Side-chain edits in a minibinder against an Anaerococcus ATPase domain protein

The target was a histidine kinase/HSP90-like ATPase domain-containing protein from Anaerococcus, represented by this sequence: MDTISLTIPPKTIYLKSMRLLAASLASDIGFDIEEVEDIRVVVSEAINYKMSDRNIKINFYTKENLMKVEVIGKDREIEEENLKIKQIILEQLADKVEVFEDKIILTKEK

The starting design was a 70-residue minibinder: MLRVRLRYKSLEDALRSFEKAFEAAESYPDVEAEGEVVERPSGSKVGILRVKVGGKPAVMRFEGENDEDQ

Here is the predicted structure of the unmutated complex.
């Protein structure tokens, strides 16, 4: 399983770059267009959840038919009802979502 | 299909949370949202928020707990 590790400042301009990287990696390992779009959105939303005042570390783990994305950082403050919508987005677009105190792990499998 | 039931101490709380959730859903560019308040045969009301994310539907129901359990 290959690993790509990045640390970004908590600024929305870098979120766009992470969406592009996620999509490129997903396309290269063989996900179809719809799956690539799902991955792009779900990764973006997971990073957004960590868009606090601290840097965000992102680990992409890839192999044939599998992508895991680990998003490490401090949770931003978010209204409960909004958080419920974000959780639906994550659950609908990833095959597995694991939430820990300081990280979220997303799994997408072909 | 993902289905979520949210129960609140009162109908007022349920509908307030429904409105906040609907507003939040509308703020996400990748989410299609439709909200409605449906009246039950008992006269009680339910907030129903239907969202679609990446073509995948989900339904959230916002219900007052006390309206059913005297």
């Amino acid at each position: 399983m290959d690993t790509i590790s990045l640390t970004i400042p908590p600024k929305t301009i870098y979120l766009k770059s992470m969406r592009l990287l996620a999509a490129s990696l997903a396309s290269d390992i063989g996900f179809d267009i719809e799956e690539v779009e799902d991955i792009r959105v779900v990764v973006s939303e997971a990073i957004n959840y960590k868009m606090s005042d601290r840097n965000i570390k992102i680990n992409f783990y890839t192999k044939e038919n599998l992508m895991k994305v680990e998003v490490i950082g401090k949770d931003r403050e978010i209204e409960e009802e909004n958080l419920k919508i974000k959780q639906i987005i994550l659950e609908q677009l990833a095959d597995k979502v694991e939430v820990f105190e300081d990280k979220i792990i997303l799994t997408k499998e072909k | 299909m993902l289905r979520v039931r949210l129960r609140y101490k009162s109908l007022e709380d349920a509908l307030r949370s429904f409105e906040k959730a609907f507003e939040a859903a509308e703020s996400y560019p990748d989410v299609e949202a439709e909200g409605e308040v449906v009246e039950r045969p008992s006269g009680s009301k339910v907030g129903i928020l239907r969202v679609k994310v990446g073509g995948k539907p989900a339904v959230m129901r916002f219900e007052g707990e006390n309206d059913e359990d005297q």

The site was largely helical. Target residues V41, I85, I88, I89 and L93 formed a hydrophobic patch, bordered by N82, K84, Q92 and acidic residues including E34, E37, D38, E45, E81 and E91. The binder met it with its first helix, the following loop and its strands. All structures and binding effects reported here were computed, and none was measured. Each design was made from, and compared with, the best one so far, called the baseline.

1. The first design changed S to A at position 17 and Y to F at position 28. S17, in the binder's first helix, had hydrogen-bonded to target E81. Its loop residue Y28 had lain against target E45, N82, I85 and I89 and hydrogen-bonded to N82. Predicted binding was sharply down, and no reliable complex emerged. Each edit removed a hydroxyl, so lost hydrogen bonding was a plausible cause, though their shares could not be separated. Neither was kept.

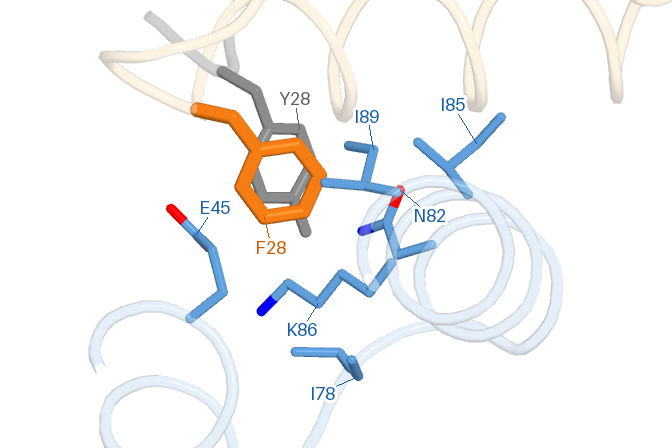
Y to F at position 28, with the old side chain gray, the new one orange, and target E45, I78, N82, I85, K86 and I89 blue. Here and below, any dashes link polar atoms that lie close in one sampled model; some don't hold up in repeat predictions, and the text doesn't count them.

2. L to R at position 2 was paired with A to G at position 21. The leucine, on the first strand, had contacted target I88 and Q92, and the helical alanine had touched target E81. The pair was predicted to strongly disfavor complex formation and was dropped. The binder could not be placed with confidence. Glycine may have loosened the helix, but neither edit was tested alone.

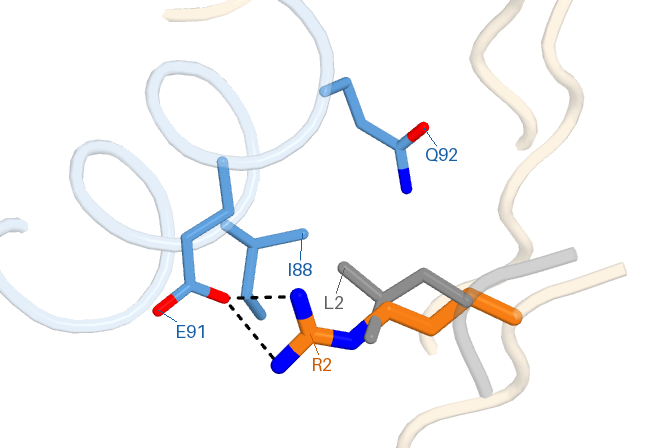
L to R at position 2, with target I88, E91 and Q92.

3. D to F at position 30 replaced a loop aspartate that had touched target V41 and sat near target E37 and E45. The predicted outcome was a gain in binding, and this design became the baseline. The phenylalanine lay against target V41 and I89, although binder Y28 lost its packing against target N82. The edit probably both relieved repulsion between like charges and covered more hydrophobic surface.

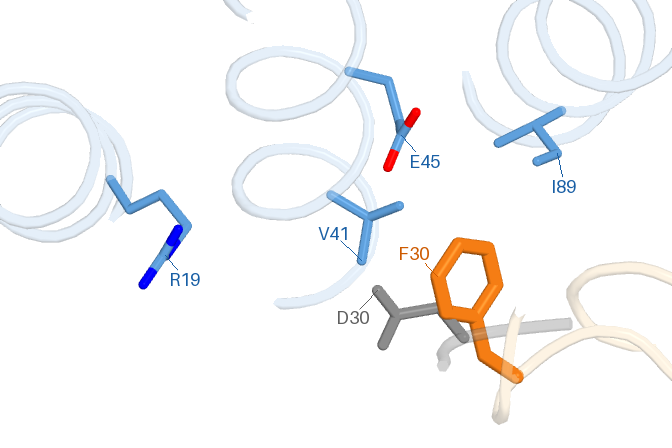
D to F at position 30, with target R19, V41, E45 and I89.

4. L to F at position 49 altered a third-strand residue that had only grazed target I85. The computed call was a steep drop in binding, so leucine stayed. With no dependable model of the complex, contacts could not explain the result. The ring may have disturbed the binder's own packing.

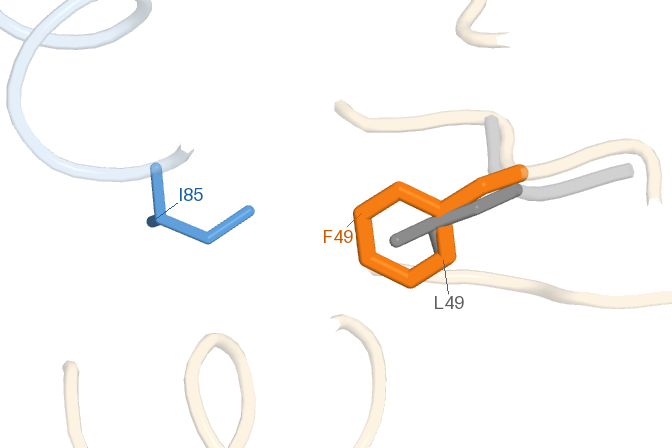
L to F at position 49, with target I85.

5. M to A at position 60 shortened a fourth-strand side chain that had rested on target K84, I85 and I88. The edit was expected to weigh heavily against complex formation and was not kept. Alanine made only marginal contact with target I88, and a new contact between binder F30 and target E45 did not compensate. Methionine's reach apparently filled space over the hydrophobic patch.

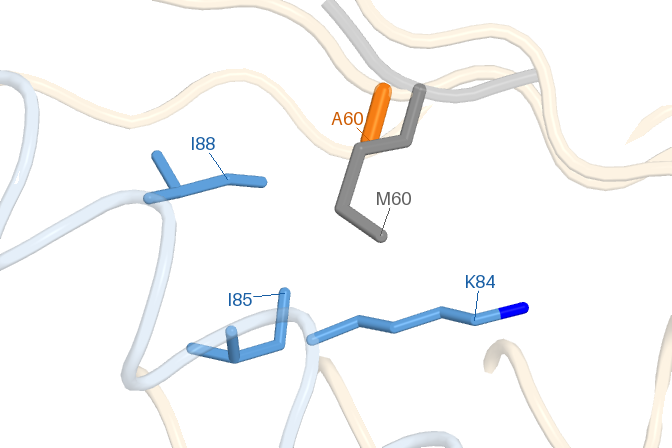
M to A at position 60, with target K84, I85 and I88.

6. L to M at position 6 came with K to S at position 56. The first-strand leucine had touched target K84. The fourth-strand lysine had packed against target Q92, with hydrogen bonds involving the backbone of each. The modelled outcome was a large loss of binding, and the baseline stood. Methionine still met target K84, but serine scarcely reached Q92. Binder V53 gained a backbone hydrogen bond to target Q92 while binder P57 lost its own, and binder M60 lost contact with target K84. Disruption around the glutamine was a reasonable explanation, though the methionine edit may have contributed.

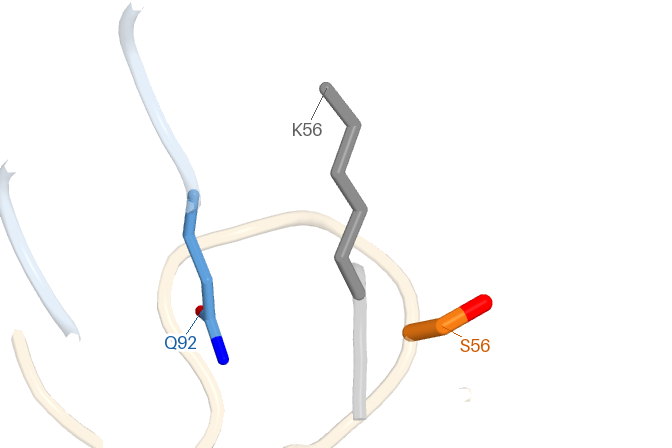
K to S at position 56, with target Q92.

7. A to Y at position 58 enlarged a fourth-strand residue that had lightly brushed target I88 and Q92. Predicted binding fell far below the baseline, and alanine was retained. No trustworthy bound arrangement was found. The alanine's sparse contacts may have reflected a narrow gap with no room for a ring.

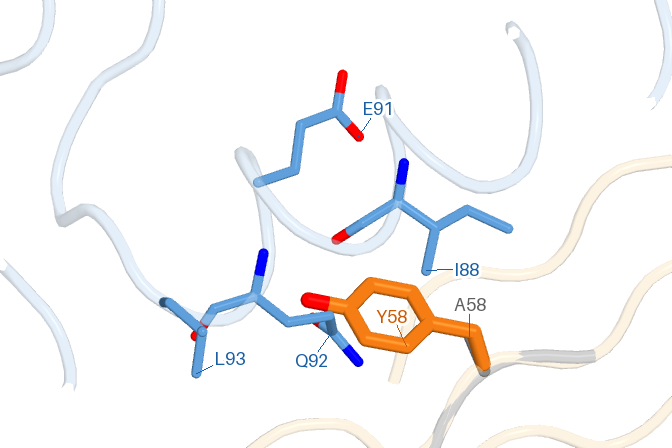
A to Y at position 58, laid onto the earlier design's pose, with target I88, E91, Q92 and L93.

8. V to L at position 53 lengthened a third-strand side chain that had sat against target I89, Q92 and L93. In the prediction, this strongly disfavored complex formation, so valine remained. The binder's placement became uncertain. Since leucine is also hydrophobic, the compact, beta-branched shape of valine, well suited to a strand, was probably what mattered.

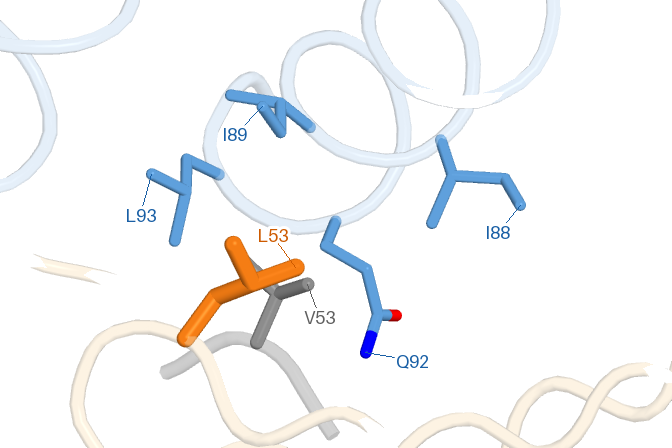
V to L at position 53, with target I88, I89, Q92 and L93.

9. L to R at position 6 was combined with S to F at position 17. The leucine had contacted target K84, and the serine had touched and hydrogen-bonded to target E81. The computed outcome was a large loss of binding, with no reliable complex, and both edits were discarded. Arginine may have been repelled by the target lysine, while phenylalanine put bulk where a small hydrogen-bond donor had been. Either could have been responsible.

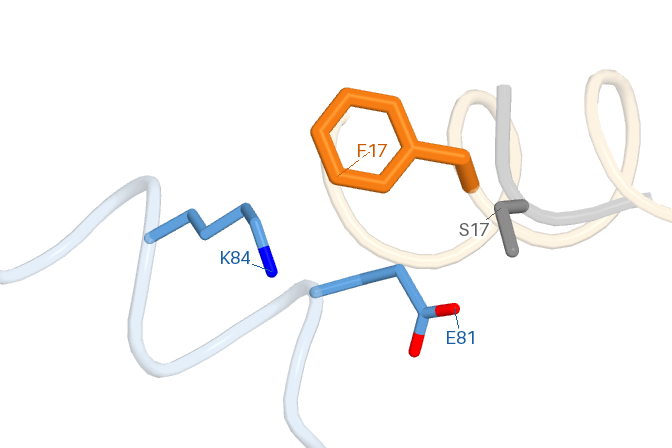
S to F at position 17, laid onto the earlier design's pose, with target E81 and K84.

10. K to N at position 20 accompanied A to H at position 58. The helical lysine had lain against target E81, and the alanine had just reached target I88 and Q92. Expected binding was far down, and the baseline was unchanged. The bound geometry was unresolved. Removing a positive charge near a glutamate may have hurt, as may a ring at position 58, in keeping with design 7.

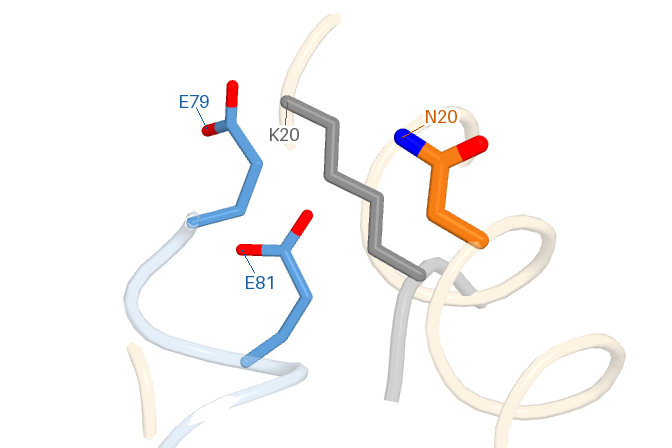
K to N at position 20, with target E79 and E81.

11. V to L at position 51 lengthened a third-strand residue that had contacted target I88. The edit was predicted to favor complex formation and joined F30 in the baseline. Leucine kept the same partner, and binder F30 gained contact with target E45. The extra carbon probably improved the fit, a contrast with the same substitution at position 53.

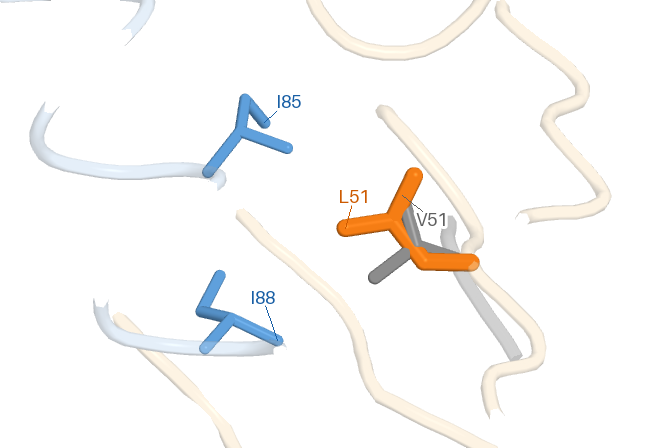
V to L at position 51, with target I85 and I88.

12. L to R at position 2 was paired this time with G to R at position 54. The leucine had rested on target I88 and Q92, while the loop glycine had hardly met target L93. The predicted outcome was a gain in binding, and both edits entered the baseline. Binder R2 formed a salt bridge with target E91, and binder R54 bridged to target E34 and D38 while lying against E37 and L93. Binder V4 gained contact with target I88. Binder K56 gained a salt bridge to target D38 but lost its hydrogen bond to the backbone of Q92, and binder M60 parted from target K84. Charge pairing with the acidic rim was the likely benefit, though neither arginine could be credited alone. Arginine at position 2 was thus tolerated here, which cast suspicion on the glycine in design 2.

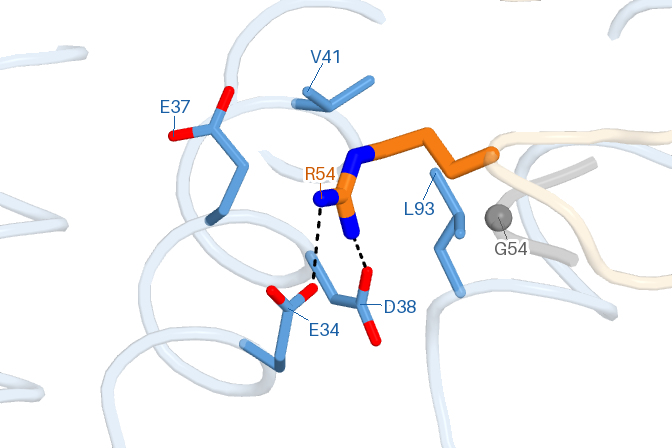
G to R at position 54, with target E34, E37, D38, V41 and L93.

13. S to A at position 17 came with E to K at position 23, both in the first helix. The serine had hydrogen-bonded to target E81, whereas the glutamate had made no consistent target contact. Modelled binding was down, and neither edit was kept. Alanine still touched target E81 but without the hydrogen bond. Binder Y28 lost packing against target N82, binder R54 lost its bridge to target E34, and binder K56 approached the like-charged target K108. The missing hydroxyl offered an explanation consistent with designs 1 and 9, although none isolated it.

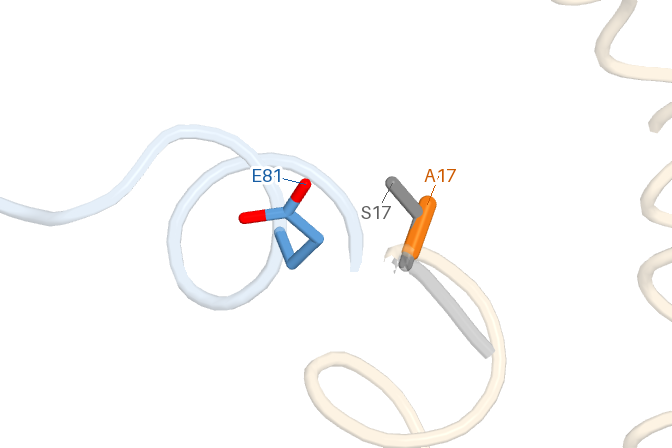
S to A at position 17, with target E81.

14. L to Y at position 51 replaced the leucine lying against target I88. The edit was computed to strongly disfavor complex formation, so leucine stayed. Tyrosine instead touched target I89 and hydrogen-bonded to Q92, and binder Y8, A21 and F30 gained contacts with target E81, I85 and L93, respectively. However, binder L6 left target K84, and target E81 lost its hydrogen bond from binder S17 and its contact with binder K20. The ring seemed to shift the interface, creating contacts worth less than those displaced.

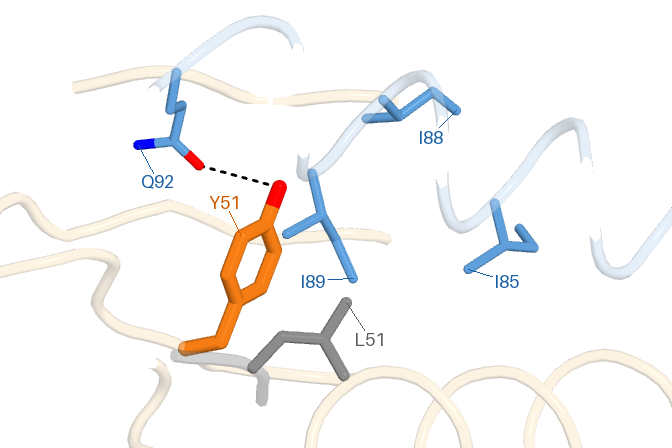
L to Y at position 51, with target I85, I88, I89 and Q92.

15. V to M at position 53 changed the valine that had met target I89, Q92 and L93. The predicted outcome was a large loss of binding, and the edit was dropped. No convincing complex was obtained. As with leucine in design 8, a longer side chain lacking beta-branching appeared not to fit, even a flexible one.

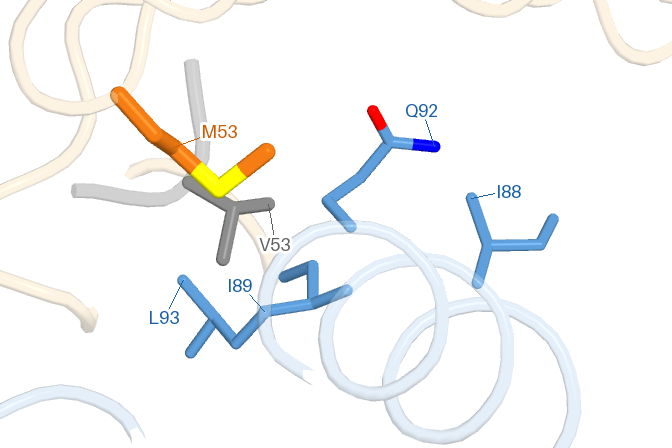
V to M at position 53, with target I88, I89, Q92 and L93.

16. A to L at position 25 was combined with L to F at position 51. The helical alanine had touched target I85, and the leucine target I88. Computed binding was sharply down, and the baseline held. Both residues kept their partners, while binder V4 gained contact with target K84 and binder L6 with target E80 and E81. Binder K20 lost target E81, and target N82 lost its contact with binder A24 and its hydrogen bond with binder Y28. Added bulk from either or both edits may have pushed the binder's helix away.

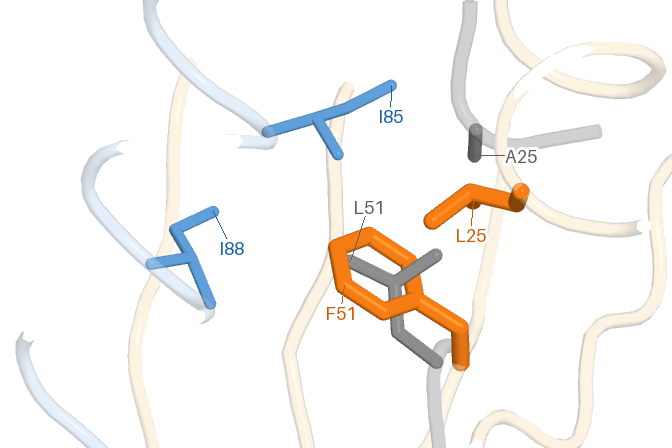
L to F at position 51 and A to L at position 25, with target I85 and I88.

Design 12 was the best overall, with predicted binding far better than that of the start. It carried L to R at position 2, D to F at position 30, V to L at position 51 and G to R at position 54.

Its sequence was: MRRVRLRYKSLEDALRSFEKAFEAAESYPFVEAEGEVVERPSGSKVGILRLKVRGKPAVMRFEGENDEDQ

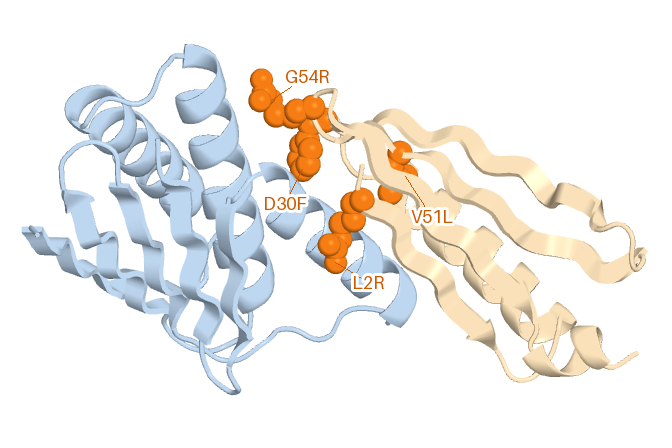
The whole final complex, with the target pale blue, the binder pale orange and the side chains that differ from the start as orange spheres.

The predictions favored a closely fitted hydrophobic center. Aromatic residues suited the binder's loop, where Y28 and F30 together covered target V41, E45, I85 and I89. The strands called for aliphatic shapes of particular sizes: leucine at position 51 against target I88, valine at 53 against target I89, Q92 and L93, and the long methionine at 60 against target I85 and I88. Around this center, the favored design retained hydrogen bonds from binder S17 to target E81, from binder Y28 to target N82, and from the binder backbone at positions 56 and 57 to target Q92. It also set positive charges at positions 2, 54 and 56 against the acidic rim.

The predictions argued against an acidic residue at position 30, truncation at 60, longer side chains at 53, and aromatic rings at 49, 51 and 58. Less firmly, because the evidence came from paired edits, they favored keeping the binder's L6, S17, K20, Y28 and K56, and its small helical alanines at positions 21 and 25.